How a small helical binder meets an ATP-binding protein

A phenylalanine on one of the target's helices is the landmark of this site: greasy side chains from the binder's first helix gather on it. The target is CcmA, the ATP-binding protein of a bacterial heme exporter, and the binder is a minibinder built from three helices. The structures and binding effects described here are all computed, and only experiments could confirm them.

Target sequence: MNHPIEARDVGKTFGLSPVLRGVTLKVAQGEGAIIVGHNGSGKSTLVRILAGLSSVSSGEAILFGQPAHKLQAHERRRVGLITHQSFLYPRLTARENLEFFAELYRLDHRAIRVSELLERIGLGSVADQRVCTFSRGMEQRLTLARATIAAPDVLLMDEPFAALDVNGVELAMSLIEEALCRGSAIVITAHEAFQTRRLAFTSYALVRGRLRPASTDLRTEEATERSAAAG
Starting binder sequence: MKLNEVIIEILEELLEEDQELDELLEYLAFLIIEISLLNEGTVKPFEERLKKIVKKAEENGGDEEIREELKDELKEIISEIIEIFKDE

Co-folded model of the target and the binder:
């Protein structure tokens, strides 16, 4: 079985503070994993490590069968990434941002692809406005477009539904569904798993840096935990 | 606008902004990875320097003097990259 995304006993410590504690994960082509956890559980750190943006303290992060930090350029374009930073350039327009990435990735028919994507994400009417004027929801929509424009084989998305209204969540889900259909391997982090129920994602809970499989009914488990905490 | 000019503008914006070390590191790491698609040989030495800075930042997370020194080193890297793209 080909697993484009792997974490092998990954540990991460910042100074004296352990954040990840032996995380193991495998995601196959055409499959998705959702990782649910509270803020501070290590979700963002895990995404950054899998993306090769942060080193491990122990273990290995693997993309396409090799260490994530050693990916060559042509393999790098096969990875779409969403973190808490948008990686959008605020003095450029939405169109200019997408054209920049489309050119870096050497995509065919760039102007048409950019225009169609801008319309699809609901930013056609503001395509020529600078990103620094955007709301968080507009930025997140454009970030989704940036991360998916190259039709990547791997998607690593830290809380991709944050700041999105109902229509924005539906857009994100449609982009994820298309990626799965293309055979992409996907990792998503979220506070709640309900957004991905129609996507047969494997569910995990990340608690204090430790990853464990979770039931397909994560919503029930989280509701029980919240009731116990409140009660 | 030419691709090099956009890259230069992005990098100059990074020099002007007063960002936290960790934010600047992540932004520059991502950008260097992305622009390596144009010329891997040109940016490879910067990737190695960046890895050393990341390691130092992680080992000295509470030392503001060291973190300011690392931020200055990052700005030096950004300036060097700008000069490379200006020469093209």

That phenylalanine is the target's F100, which meets the binder's L3, V6, I7 and I10. Nearby, binder E13 and E16 pair with the target's R91. Helix 2 of the binder runs past target residues R48, F87, F101 and Y105, and E58 on helix 3 reaches the target's K12 and F14. The starting binder is the first reference. Each candidate edits the current reference and replaces it only if predicted binding is stronger.

What happens if E26 and I33, both on helix 2, change as E26R/I33V? Predicted binding is weaker, so the reference stays. E26 pairs with the target's R48, bonds to Q85 and packs against F87; R26 keeps only the bond to Q85. V33 still rests on the target's R76, as I33 does. A likely reason is that a positive side chain suits the neighborhood of R48 poorly.

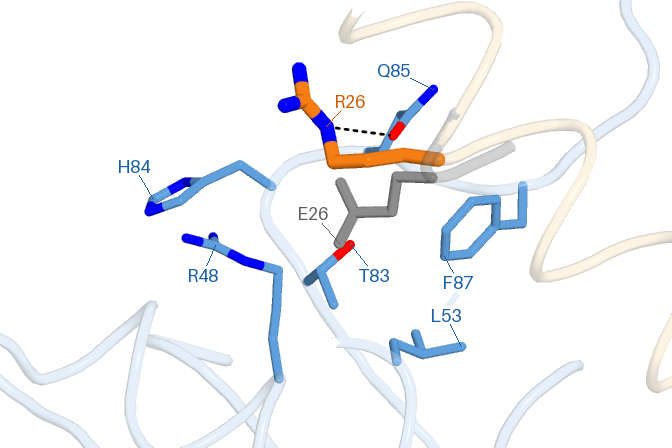
Close-up of E26R, with the old side chain gray, the new one orange and target residues, including R48, Q85 and F87, blue. The close-ups each come from a single predicted structure, whose polar contacts are dashed; some don't hold up in repeat predictions, and the text doesn't count them.

Helix 1 comes next: what would I7L/E16W do? The pair is predicted to impair binding, and the reference is kept. L7 still packs on the target's F100, much as I7 does. W16 finds no steady partner, whereas E16 forms a salt bridge with the target's R91. Losing that negative charge beside an arginine probably matters, though the two edits were not separated.

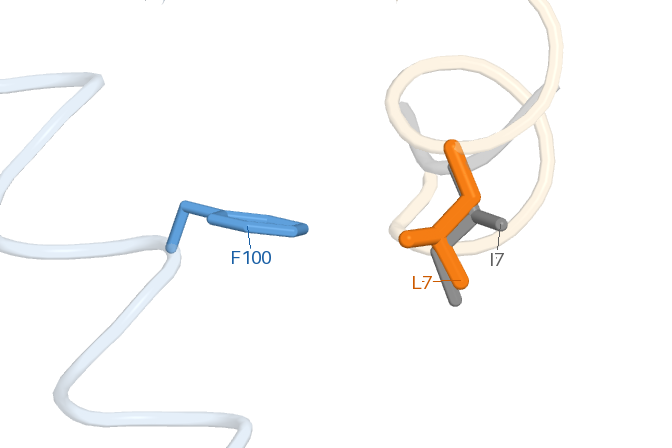
Close-up of I7L beside the target's F100.

Could more aromatic bulk help, with L3F near the start of helix 1 and S36F on helix 2? This candidate is expected to hurt binding badly, so it is set aside. F3 touches the same target residues as L3: F100, E103 and L104. S36 only grazes the target's A73, and F36 has no lasting contact at all. Binder E13 also loses its salt bridge to R91, but the contacts do not show which edit is to blame.

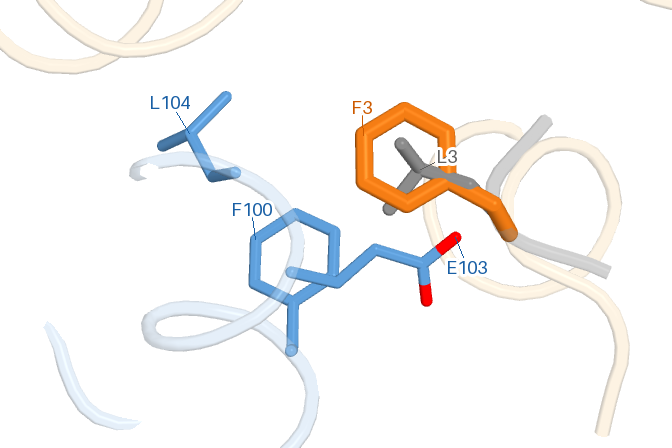
Close-up of L3F with the target's F100, E103 and L104.

In the middle of helix 2, what follows from Y27H/F30L? Predicted binding is weaker, and the reference does not change. Y27 packs on the target's F87 and Y89 and bonds to the backbone of L88; H27 instead bonds to Q85 and packs on Q85 and F87. L30 keeps L81 and F87 and gains L53, but gives up F101. Swapping an aromatic ring for a smaller side chain may cost something at F101, although H27 could share the blame.

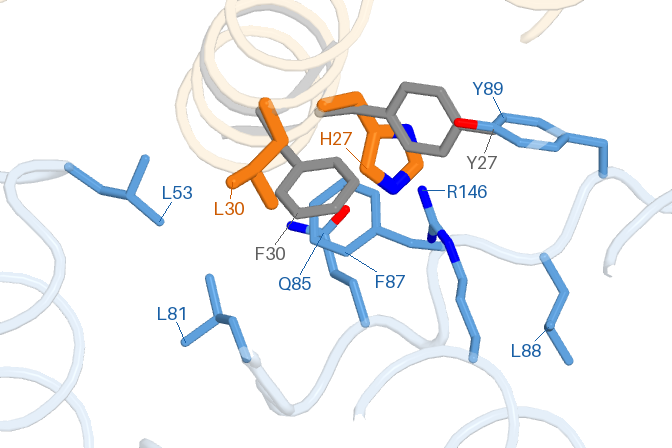
Close-up of F30L and Y27H with target residues including F87, Y89, L81 and Q85.

What if position 27 becomes glutamine instead, and K51 on helix 3 becomes arginine, as Y27Q/K51R? Predicted binding is stronger, and both edits carry forward into a new reference. Q27 gives up Y89 and the backbone of L88, but bonds to the target's Q85 and packs on Q85 and F87. R51 bonds to the backbone of the target's H69, which K51 only brushes, though it also sits near the like-charged R76. A polar side chain plausibly suits Q85, but the gain cannot be assigned to either edit.

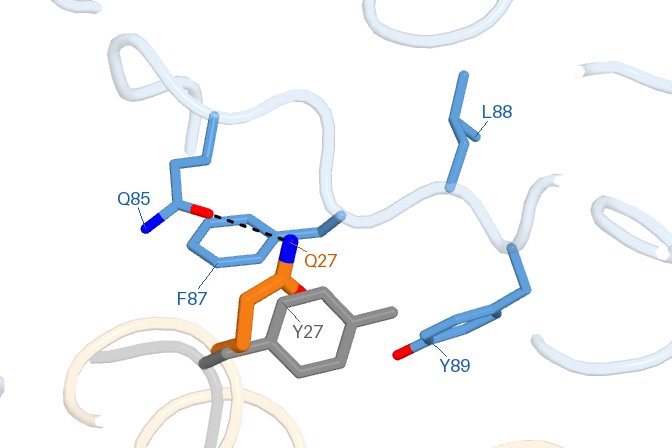
Close-up of Y27Q with the target's Q85, F87, L88 and Y89.

Does the new arginine matter? Try F46Y/R51N, both on helix 3. Predicted binding is about the same, so the reference stands. N51 loses the bond to the backbone of H69, along with the nearby like charge of R76. Position 46 has no steady target contact with either side chain. The arginine's bond therefore may not be worth much, unless F46Y hides a cost.

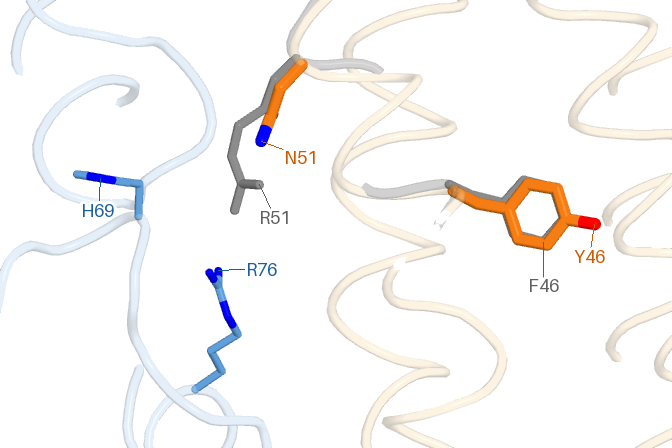
Close-up of R51N and F46Y with the target's H69 and R76.

Now two ends of the interface at once: what does L3N/E58M do? It is predicted to impair binding severely, and the reference remains. N3 bonds to and packs on the target's E103 but leaves F100 and L104. E58 makes a salt bridge with K12, packs on F14, and bonds to G15 and S54; M58 merely grazes S55. Replacing a greasy side chain with a polar one and removing a charge are both plausible causes.

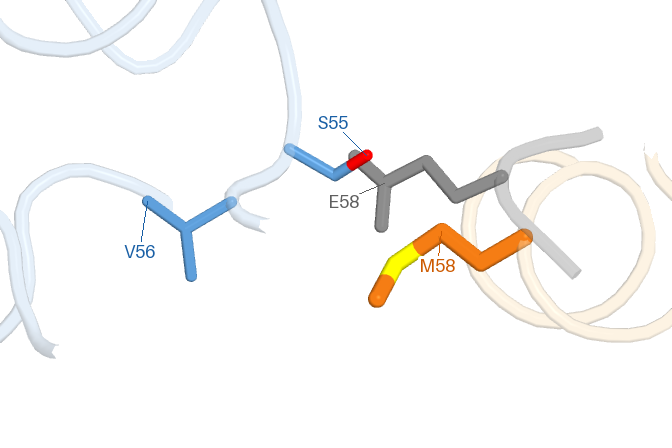
Close-up of E58M near the target's S55 and V56, with the old binder laid onto the new pose.

Would a shorter acid do at position 34 of helix 2, in E34D/R51K? Predicted binding is much weaker, so neither edit is kept. E34 packs on the target's F101 and Y105 and bonds to Y105. D34 keeps the bond but packs on L104 instead. K51 again only skims H69. The shorter side chain may fill this spot less well, though the edits remain tied together.

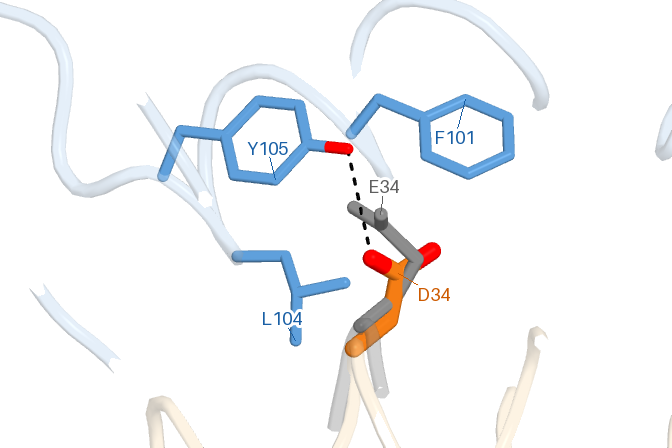
Close-up of E34D with the target's F101, L104 and Y105.

What about L37A on helix 2 with E58R on helix 3? The pair is expected to hurt binding greatly, and the reference holds. L37 packs on the target's A73, R77, L104 and Y105, and its backbone bonds to R106; A37 retains only A73. R58 keeps F14 and bonds to S54 and S55, but its positive charge now lies close to K12. Lost bulk and like charges both look unfavorable.

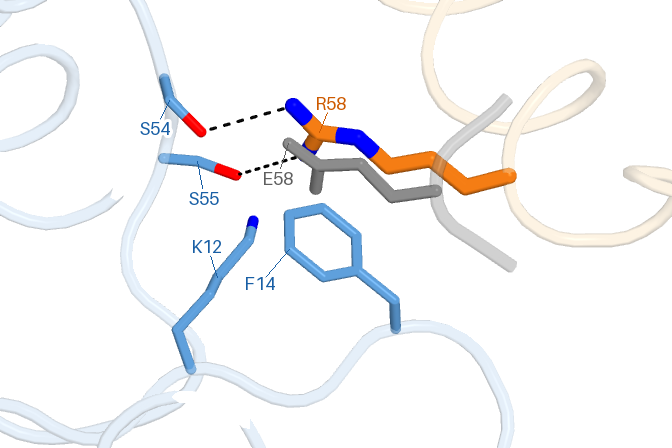
Close-up of E58R with the target's K12, F14, S54 and S55.

Can glutamates be shortened elsewhere, as E16D on helix 1 and E23D on helix 2? Predicted binding barely changes, and the reference stays put. D16 still pairs with the target's R91. E23 reaches Q85 through its backbone, while D23 does so through its side chain. Preserved charge at 16 is a reasonable explanation for the small effect.

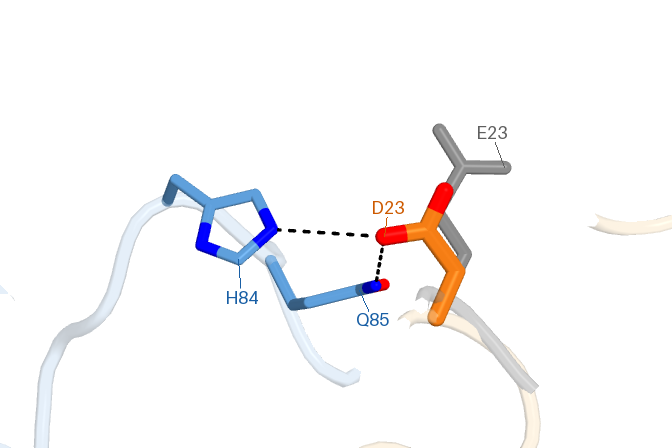
Close-up of E23D with the target's H84 and Q85.

Back on helix 1, what does E9Y/I10V bring? No clear change in predicted binding, so the reference is retained. E9 just grazes the target's R91, while Y9 packs on R91 and L92. V10 keeps Y89 but loses F100. The added aromatic surface may offset the smaller side chain at 10.

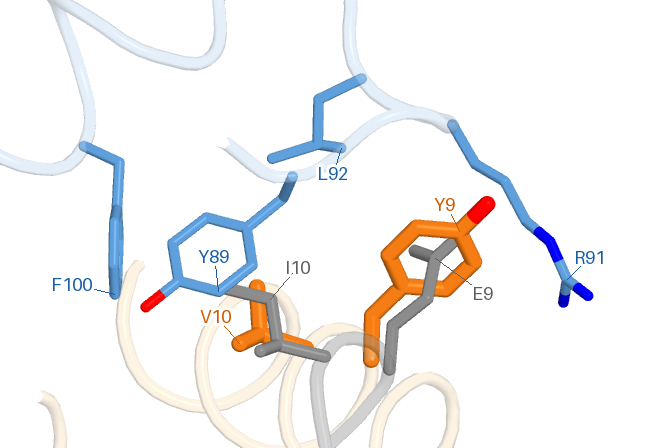
Close-up of I10V and E9Y with the target's Y89, R91, L92 and F100.

Suppose L3F returns, now with E58D? Predicted binding is weaker, and the reference is unchanged. F3 again touches everything L3 does. D58 keeps the salt bridge with the target's K12 and the backbone bond with G15, and bonds to S55, but no longer packs on F14. The shorter acid may explain that lost packing, while the contacts reveal no fault in F3.

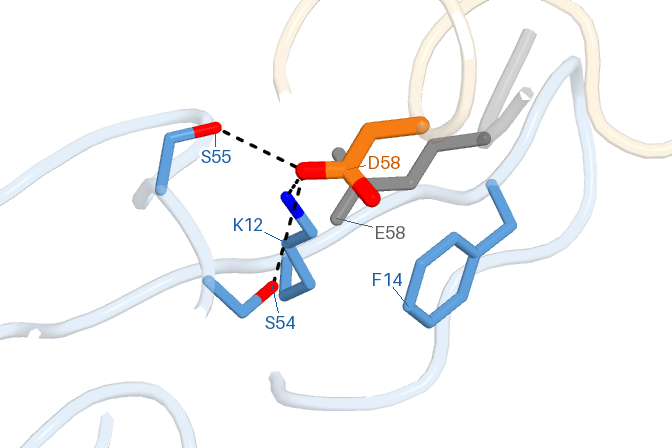
Close-up of E58D with the target's K12, F14, S54 and S55.

Two positions without steady target contacts follow: what does N39F/V54M do, in a loop and on helix 3? The candidate is predicted to improve binding, and both edits enter the new reference. M54 now packs on the target's L53, a greasy match that probably helps. F39 still touches nothing steadily. Elsewhere, binder L31 gains F100, I35 gains L104 and L38 gains R106, so the credit stays shared.

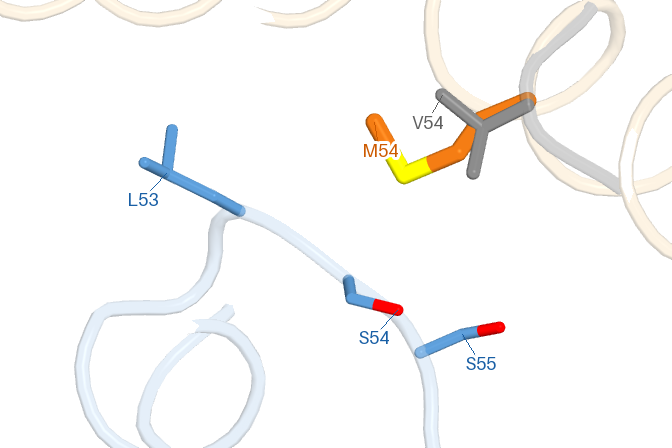
Close-up of V54M with the target's L53, S54 and S55.

How does the interface take E13D on helix 1 with E34W on helix 2? Predicted binding is weaker, and the reference is kept. D13 still pairs with the target's R91 but leaves P90. W34 packs on F101 and Y105, yet loses the bond to Y105 that E34 makes. Binder E26 also loses its salt bridge to R48. The missing polar partner for Y105 is one possible reason.

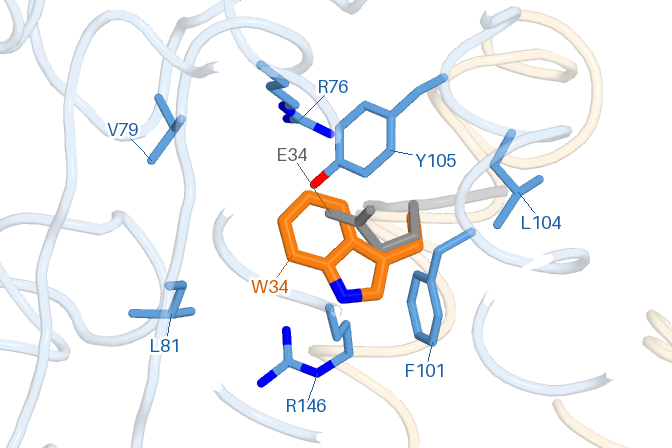
Close-up of E34W with target residues including F101, L104 and Y105.

Finally, what if two helix 2 positions become E26L/L37I? Predicted binding is about the same, so the reference survives. L26 loses the salt bridge with R48 and the bonds to T83 and Q85, but packs on R48, L53, Q85 and F87. I37 keeps R77 and Y105, gains R76, and drops A73 and L104. Greasy packing may make up for the lost charge at 26.

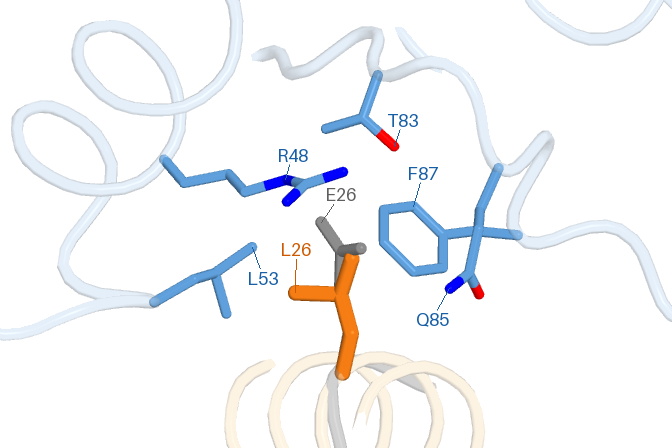
Close-up of E26L with the target's R48, L53, T83, Q85 and F87.

The best design overall is therefore the reference carrying Y27Q, K51R, N39F and V54M, with predicted binding far stronger than the start.

Final binder sequence: MKLNEVIIEILEELLEEDQELDELLEQLAFLIIEISLLFEGTVKPFEERLRKIMKKAEENGGDEEIREELKDELKEIISEIIEIFKDE

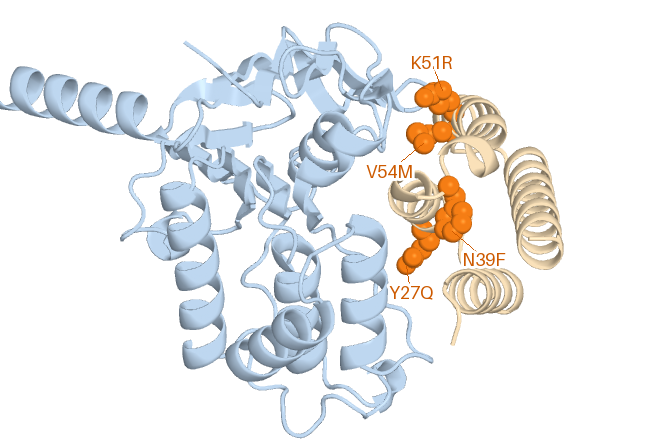
The whole final complex, with the target pale blue, the binder pale orange and the side chains that differ from the start as orange spheres.

What does this target want from a binder? Around F100, the predictions favor greasy side chains on helix 1. Leucine is the safest choice at 3: phenylalanine and asparagine there appear only in weaker candidates, always with another edit. Valine at 10 seems tolerable alongside E9Y. Near R91, they favor an acid at 16, where aspartate serves about as well as glutamate but tryptophan comes with a loss.

On helix 2, position 26 seems to accept glutamate or leucine, while arginine beside R48 looks unwise. Glutamine at 27 belongs to an improved pair, and phenylalanine at 30 is the safer choice. Glutamate at 34 suits F101 and Y105 better than the aspartate or tryptophan candidates. Position 37 wants a bulky greasy side chain, with isoleucine acceptable and alanine doubtful. On helix 3, methionine at 54 can cover L53, and glutamate at 58 combines charge for K12 with packing on F14. Aspartate, methionine and arginine at 58 all come with weaker predicted binding, though never as lone edits. The things to avoid are positive charge near K12 or R48, lost bulk at 37, and trust in contacts alone: F3 keeps every contact of L3, yet its candidates still fall behind.